# Flavodoxin (Alphaproteobacteria) Fv binder: mutants and predicted effects

Target, flavodoxin: MKTLLCIIHSPSNNTSLIEQKVSEKLKSETSNLNIIIKNPFFANTEDILKADGLLIGTTENLASMAGATKDFFDRNYYNVIEKKEGMPVAVWIRAGHDGTGTTIQMKSIIKGLKWRLVQEILICKGPWQNKFVDQCINLSLGFAIGLESNIY

Parent sequence at the start, VH then VL: VH: QVQLPESGPRLVKPSETLSLTCSVSGEFDEFSSFQLTWIRQHPGKGLEWIGNISQGGNTNYSPSLKTRLTISIDTSKNQFYLRLNSATAADTAVYYCARKEFRLSPSVFLLIDSGVWGQGTTVTVSS VL: DIVMTQSPLSLPVTPGEPASISCRSSQSSKKKFRSKLKDWYLQKPGQSPQLLIYLVTNRASGVPDRFSGSGSGTYFTLKISRVEAEDVGVYYCMQTLQAPQTFGQGTKVEIK

Predicted structure:
């Protein structure tokens, strides 16, 4: 049985809605997957070492990733480097503007860890739209089913 | 583009190891993933799934063959291998290598470009 | 194991007429996406199998639009709206939901 670790930062009602609907769909639409969903502040090195795949949901704050998500990486990066090479990763970013700075940072960290970004980073850009929920669901569920099906 | 993966017909004696190679050509997209699948077809019979291996080295084996079966990958050569130990006459078949390529999209739930099969190689297990 | 049962096993056809092949799986998933992990293949005489339909309804690249797939739950159908002489061969359904992945017994389609 594969383990999917989901590190989701949800500071607002709208991002909490994304997290809620993604969580519901992952649980309802997968059958042979150990799904662990954590706030970035409460995820640790052991969570990463046990994971077979990583889903990251974050926001763009001040042209960079949310501090909570950066804290997750700052605390764990050097403890997992060279230990999870090739781990599949999927990412979504909720950005009021363009998400470019956060995307650059995220790709740089993933590359340094030698993890494998298996889909272009999803950027939910601009004013809130209800389609962002469905886009994050599709990303997350496609990734989870792929992991469950051993395609990575 | 992707072509024929296997060596030609083989004669294998009972109790020996059946070994096949699938060679994969072509470039891979940054965001695509693939599985290589081994399938066999006994004389006059239908198709039987043997097992697969992902780009990341994850394997799934048919339970009936699992104790004798190894599927592996050499990424430096872009080659995939089938080893089936302790061959018997029941292993006589045409062996196919097939590649399934996967893409994910937030707007299109799942894209599969599958259907690339090798030409197959005949293996006969006979004394 | 998931058993895939095809019907009919032999299907003589007249060119220009429709044809239909059914497949029943012994199990399926209540999960929406996983219930669609069904494919159809055609093996023409002397050739390797080729993919026709994936995820129940999607035509593979290069497959003519006279081929269509449908179904839900445990029951799936491949239809050929107007059979052509090049459509002869053995048709297989396949499930990819769980290992061992399994094929139906095959349906031999041939011209009367």

Structures and binding effects alike are computed: models generated each interface, and scoring those models gave the predicted effect, so nothing here is measured. Residues are numbered sequentially along each chain.

## VH S33N

This mutant changes S33 in CDR-H1 to asparagine. In the parent sequence, VH S33 hydrogen-bonds to target R116 and sits against target Y152. The predicted outcome of S33N for engagement of the target is no real change, so the parent sequence stays as it is. VH N33 keeps both contacts and adds a side-chain hydrogen bond to the backbone of target V118. Meanwhile VH Q55, in CDR-H2, loses its own hydrogen bond to R116. One polar contact gained and another lost may roughly cancel.

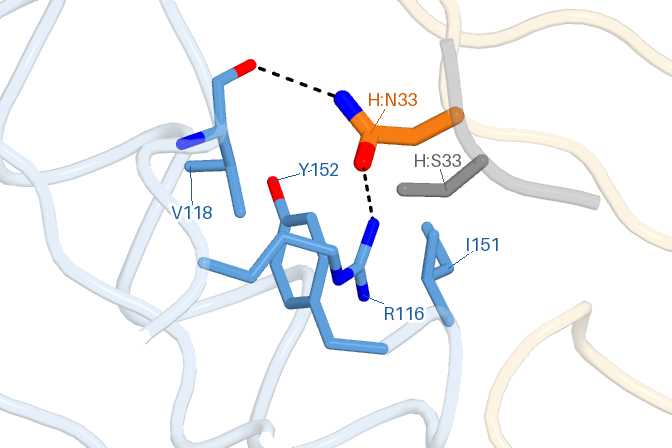
Close-up of VH S33N beside target R116, V118, I151 and Y152, with the old side chain in gray, the new one in orange and the target's residues in blue. The close-ups each come from a single predicted structure, whose polar contacts are dashed; a bond that most other predictions lack is treated as absent in the text.

## VH E30I / VL F33S

Two changes go in together. VH E30, in CDR-H1, has no steady contact with the target. VL F33, in CDR-L1, rests its ring on target I145. Here's my read on E30I/F33S: probably a loss in predicted affinity, and the parent sequence is kept. VH I30 only grazes target L117, and VL S33 has little left to offer I145. VH Q55 also loses its bond to R116, and VH P106 its packing on L122. Serine is small and polar, a poor stand-in for phenylalanine against isoleucine, which may explain part of the loss. The pair doesn't show how much each change contributes.

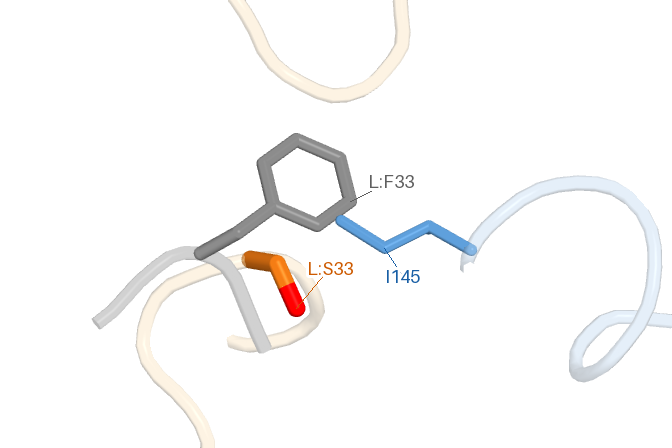
Close-up of VL F33S beside target I145.

## VH S105Y

S105 lies in CDR-H3 and has only slight contact with target Q119 and N138. The change to tyrosine adds a large aromatic ring. Swapped into the parent sequence, S105Y is predicted not to alter binding to the target, and it isn't carried forward. VH Y105 still has only slight contact with the same two residues, while VH F109 loses its packing on target I145. The likely reading is that extra size helps little where the ring finds no firm contact.

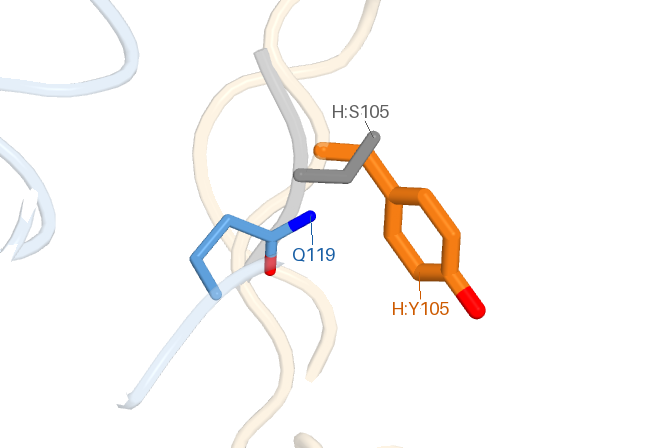
Close-up of VH S105Y beside target Q119.

## VH S54F / VL R34Q

VH S54, in CDR-H2, packs on target I151. VL R34, in CDR-L1, packs on target E148 and forms a salt bridge with it. This mutant changes both, to phenylalanine and glutamine. From what the model says, S54F/R34Q likely diminishes binding, so the parent sequence stands. VH F54 reaches N150 as well as I151, but VL Q34 swaps the salt bridge for a hydrogen bond to target S31. VH Q35 also loses its contacts with S149, N150 and I151. Glutamine is neutral and can't replace arginine's charge pairing with E148, a plausible part of the cost, though the two changes aren't separated here.

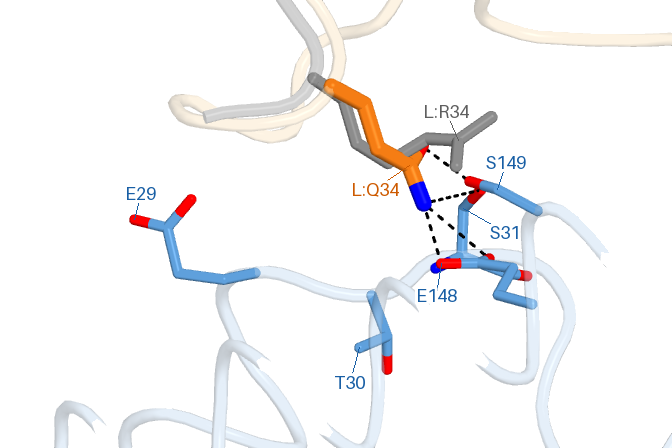
Close-up of VL R34Q beside target E29, T30, S31, E148 and S149.

## VH N58L / F102Y

N58, in CDR-H2, packs on target N150. F102, in CDR-H3, packs on target I151. The mutant makes them leucine and tyrosine. The predicted outcome of N58L/F102Y for engagement of the target is an improvement, and both changes are carried into the parent sequence. VH L58 now touches Y152 as well as N150, and VH Y102 keeps its place on I151. The backbone of VH T59 gains a hydrogen bond to N150, while VH Q35 loses its bond to the N150 backbone and VH Q55 its bond to R116. Leucine's greasy contact with the tyrosine ring may help, but the two changes arrive together and neither can claim the gain.

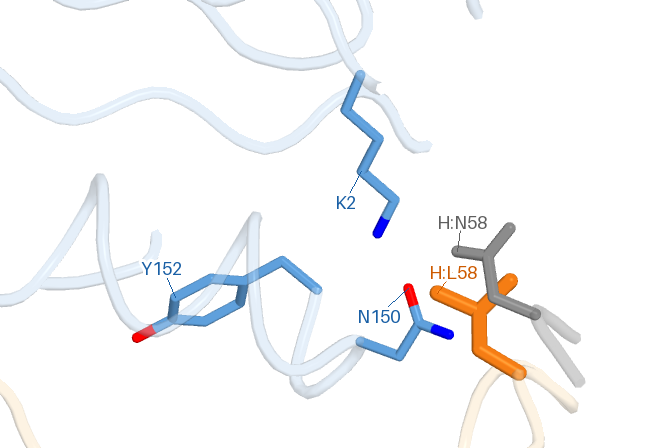
Close-up of VH N58L beside target K2, N150 and Y152.

## VH Y102M

This mutant changes the newly placed Y102 to methionine. In the parent sequence, VH Y102 packs on target I151. Here's my read on Y102M: probably a large loss in predicted affinity, so Y102 stays. VH M102 still packs on I151, but VH L58 no longer reaches Y152. Methionine is hydrophobic yet has neither an aromatic ring nor a hydroxyl, which suggests that greasy contact alone isn't enough at this position.

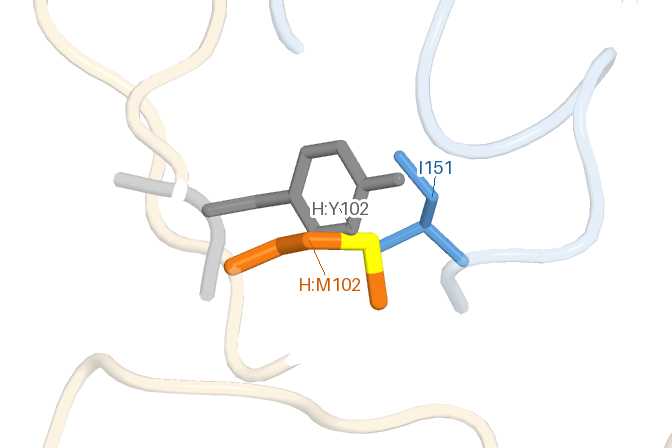
Close-up of VH Y102M beside target I151.

## VH F31Y / S107E

F31, in CDR-H1, packs on a run of target residues, L117, V118, Q119 and E120. S107, in CDR-H3, makes a backbone hydrogen bond to target N138. The changes are to tyrosine and glutamate. Swapped into the parent sequence, F31Y/S107E is predicted to impair binding to the target, and neither change is kept. VH Y31 holds all four of its contacts. VH E107 loses the backbone bond and only brushes Q135 and N138. VH Q35 regains a bond to the N150 backbone, but VH L58 loses Y152 and VH T59 loses N150. The lost contacts may matter, but this pair alone can't say which change is responsible.

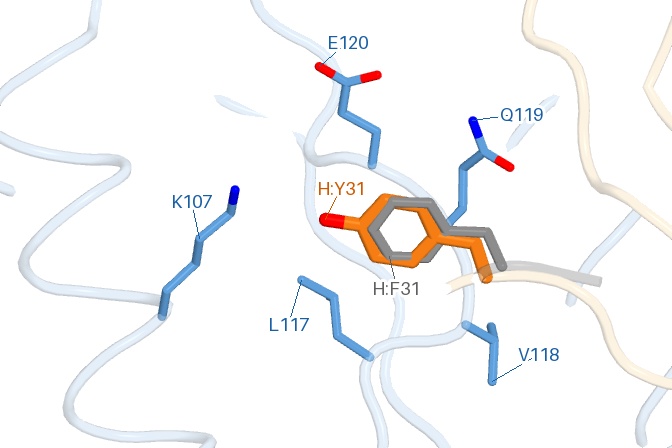
Close-up of VH F31Y beside target K107, L117, V118, Q119 and E120.

## VL R34N

This mutant changes VL R34 alone, to asparagine. In the parent sequence, its side chain forms a salt bridge with target E148. From what the model says, R34N likely diminishes binding, and by a wide margin, so the arginine stays. VL N34 has only faint contact with S31 and E148. In VH, L58 loses Y152, and T59 and L104 lose backbone hydrogen bonds to N150 and Q119. Asparagine is shorter and uncharged, so losing the charge pair with E148 is the likeliest reason. It also fits the weaker prediction for the mutant containing R34Q.

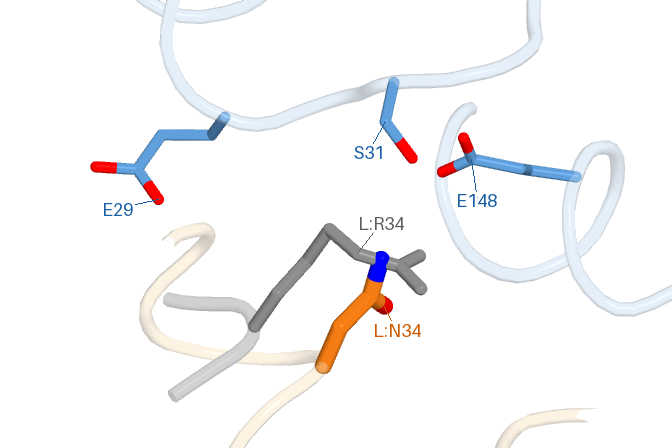
Close-up of VL R34N beside target E29, S31 and E148.

## VH Y102E

Position 102 of CDR-H3 changes again, this time from tyrosine to glutamate. As before, VH Y102 packs on target I151. The predicted outcome of Y102E for engagement of the target is a heavy loss, and the parent sequence is unchanged. The model can't place VH E102 with any certainty, so there are no new contacts to read. A negative charge is a poor match for isoleucine, and glutamate, like methionine, lacks the aromatic ring.

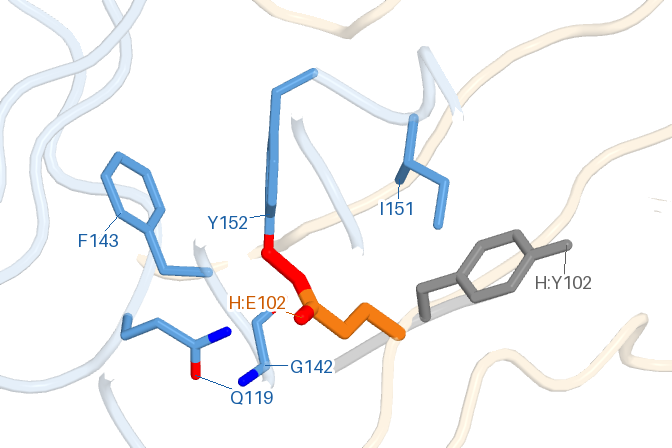
Close-up of VH Y102E beside target Q119, G142, F143, I151 and Y152.

## VH L104I

L104 sits in CDR-H3. Its backbone hydrogen-bonds to target Q119, and its side chain packs on Q119, L139, G142 and F143. The change to isoleucine keeps the size and the hydrophobic character but alters the branching. Here's my read on L104I: probably a large gain in affinity, as modelled, and it joins the parent sequence. VH I104 keeps the backbone bond and its packing on L139, G142 and F143. Nearby, the VH Y102 side chain gains hydrogen bonds to the backbones of G142 and G146 and packs on G146. VH T59 loses its bond to N150, and VH F109 its packing on I145. The new Y102 contacts are the likeliest source of the gain, since I104 itself adds none.

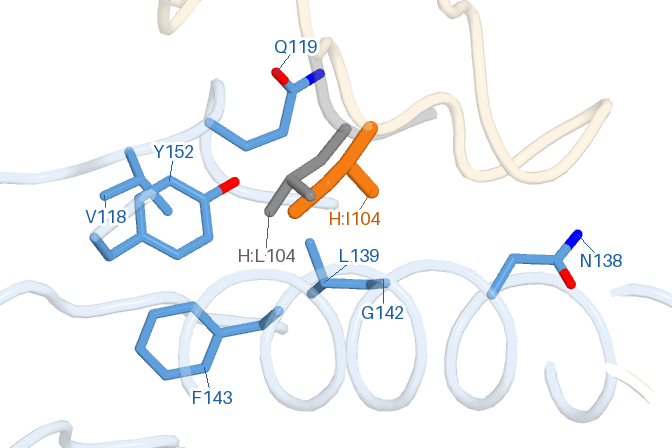
Close-up of VH L104I beside target V118, Q119, N138, L139, G142, F143 and Y152.

## VH F31L / S54I

Both changes are in VH. F31, in CDR-H1, packs on target L117, V118, Q119 and E120, while S54, in CDR-H2, now has only light contact with N150 and I151. They become leucine and isoleucine. Swapped into the parent sequence, F31L/S54I is predicted to impair binding to the target severely, and it is dropped. The model settles on no reliable position for either new side chain. Leucine lacks phenylalanine's flat ring, which may matter on this patch, but the pair leaves the blame undivided.

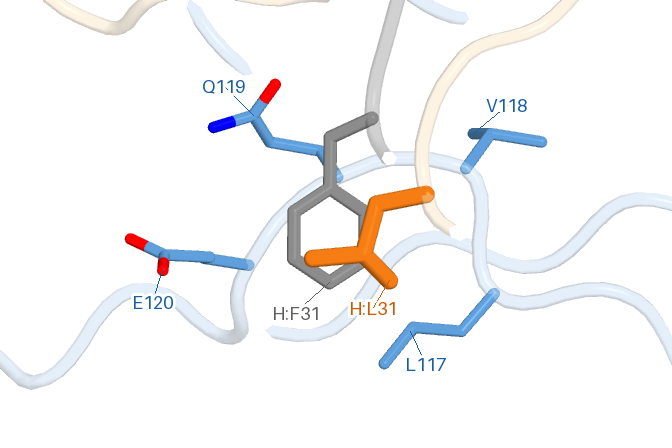
Close-up of VH F31L beside target L117, V118, Q119 and E120.

## VH F31Y

Here F31Y is made alone, in the current parent sequence. VH F31 again covers target L117, V118, Q119 and E120. From what the model says, F31Y likely diminishes binding, so phenylalanine stays. VH Y31 packs on the same four residues, so the contacts don't explain the drop. One possibility is that the added hydroxyl sits less comfortably on a partly hydrophobic patch. The earlier F31Y/S107E mutant was also predicted weaker, which agrees with this result.

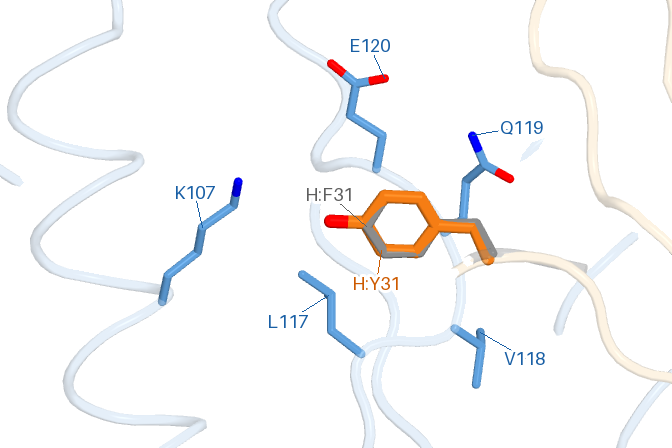
Close-up of VH F31Y beside target K107, L117, V118, Q119 and E120.

## VL K31N

VL K31, in CDR-L1, hydrogen-bonds through its side chain to the backbones of target K27, S28 and T30, and packs on E29, T30 and S31. The change is to asparagine. The predicted outcome of K31N for engagement of the target is a large loss, and the lysine is kept. VL N31 holds just one hydrogen bond, to the backbone of E29. VH S54 gains a bond to the Y152 backbone, but VH Y102 loses its contacts with G142 and G146. Asparagine is shorter and uncharged, so it probably can't replace lysine's many contacts here.

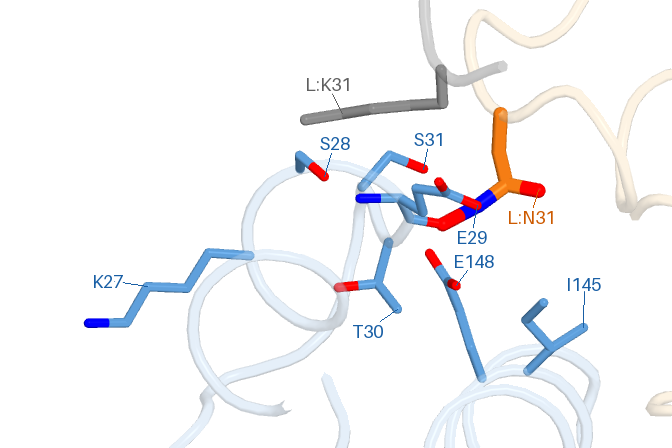
Close-up of VL K31N beside target K27, S28, E29, T30, S31, I145 and E148.

## VH S107E / V108I

These neighbors in CDR-H3 both have only light contact with target N138. S107 becomes glutamate and V108 becomes isoleucine. Here's my read on S107E/V108I: probably no real difference in predicted affinity, and the parent sequence carries on without them. VH E107 picks up a hydrogen bond to target Q135, while VH I108 still only skims N138. A single new polar contact at the margin may simply add too little to register.

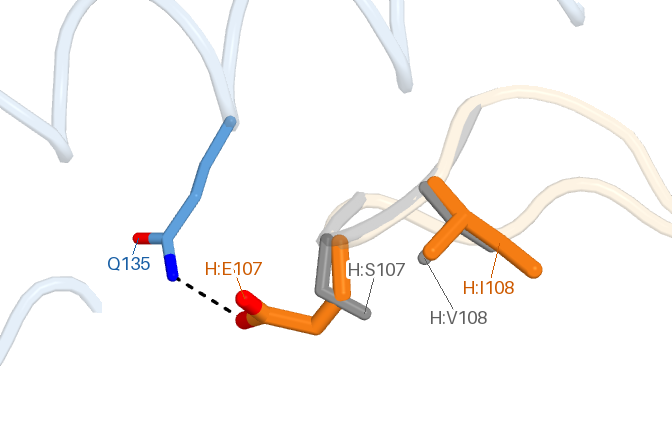
Close-up of VH S107E/V108I beside target Q135.

## VL F33L

This mutant changes VL F33 alone, to leucine. In the parent sequence, its backbone hydrogen-bonds to target E29 and its ring packs on I145. Swapped into the parent sequence, F33L is predicted to impair binding to the target by a large margin, and phenylalanine stays. VL L33 keeps the backbone bond but packs on E29 and L141 instead of I145. Leucine is hydrophobic but smaller and not aromatic, so the ring itself probably matters here.

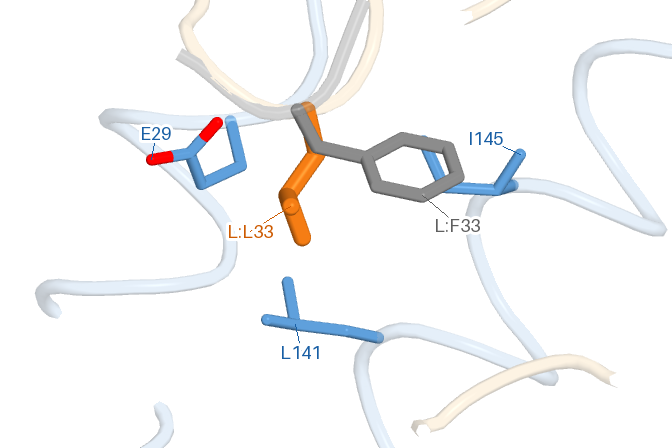
Close-up of VL F33L beside target E29, L141 and I145.

## VH L36V / V108I

L36, in CDR-H1, has no steady contact with the target, and V108, in CDR-H3, only skims N138. They become valine and isoleucine. From what the model says, L36V/V108I likely has no effect on binding, and neither change is adopted. The two positions relate to the target much as before. Elsewhere, VH S54, T59 and N60 gain contacts with I151, N150 and S149, while VL K31 loses its packing on T30 and VL F33 its packing on I145. Both changes swap one hydrophobic side chain for another away from the main contacts, which fits a flat result.

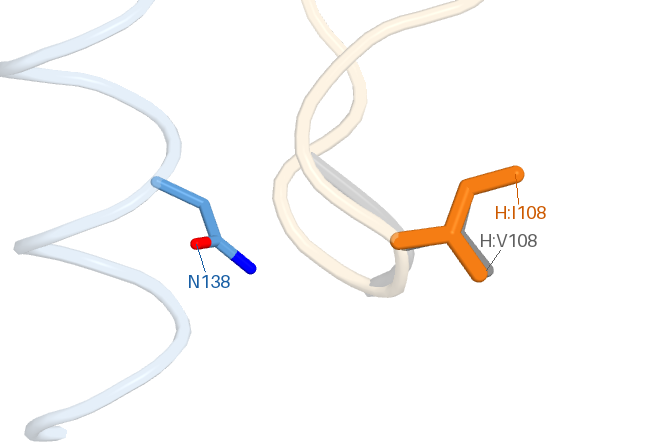
Close-up of VH V108I beside target N138.

## Final design

The best design carries three changes from the start, all in VH: N58L, F102Y and L104I. It is predicted to bind far better than the starting design.

Final sequence, VH then VL: VH: QVQLPESGPRLVKPSETLSLTCSVSGEFDEFSSFQLTWIRQHPGKGLEWIGNISQGGLTNYSPSLKTRLTISIDTSKNQFYLRLNSATAADTAVYYCARKEYRISPSVFLLIDSGVWGQGTTVTVSS VL: DIVMTQSPLSLPVTPGEPASISCRSSQSSKKKFRSKLKDWYLQKPGQSPQLLIYLVTNRASGVPDRFSGSGSGTYFTLKISRVEAEDVGVYYCMQTLQAPQTFGQGTKVEIK

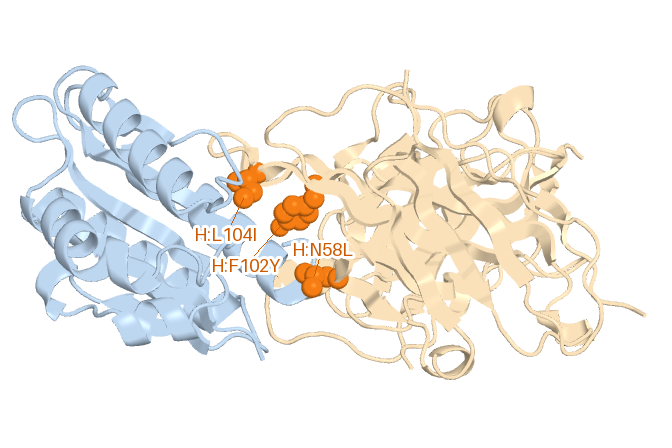
The whole final complex, with the target in pale blue, the binder in pale orange and the side chains that differ from the start as orange spheres.

## What this target wants from a binder

The predictions favor an aromatic residue with a polar tip at VH 102. Tyrosine packs on I151 and, in the final model, hydrogen-bonds to the backbones of G142 and G146. Methionine and glutamate are both predicted to be far worse. Next to it, VH 104 favors isoleucine over leucine, against L139, G142 and F143. Leucine at VH 58 came in together with Y102, so its own share of the gain is unknown.

At VH 31 the predictions favor phenylalanine over L117 to E120. Tyrosine alone costs some binding, and leucine did badly in a pair that also changed S54.

The light chain needs two positive charges and a ring. VL R34 pairs with E148, and neutral replacements are best avoided: asparagine alone is far worse, and glutamine was weaker within a pair. VL K31 holds the K27 to S31 stretch, where asparagine falls well short. VL F33 should stay phenylalanine, since leucine is far worse and serine was weaker within a pair. Its packing on I145 isn't the whole story, because the L36V/V108I model loses that contact at no predicted cost.

Changes at VH 33, 105 and 108 are predicted to do little. So is S107E when paired with V108I, which makes these positions less promising places to look for affinity.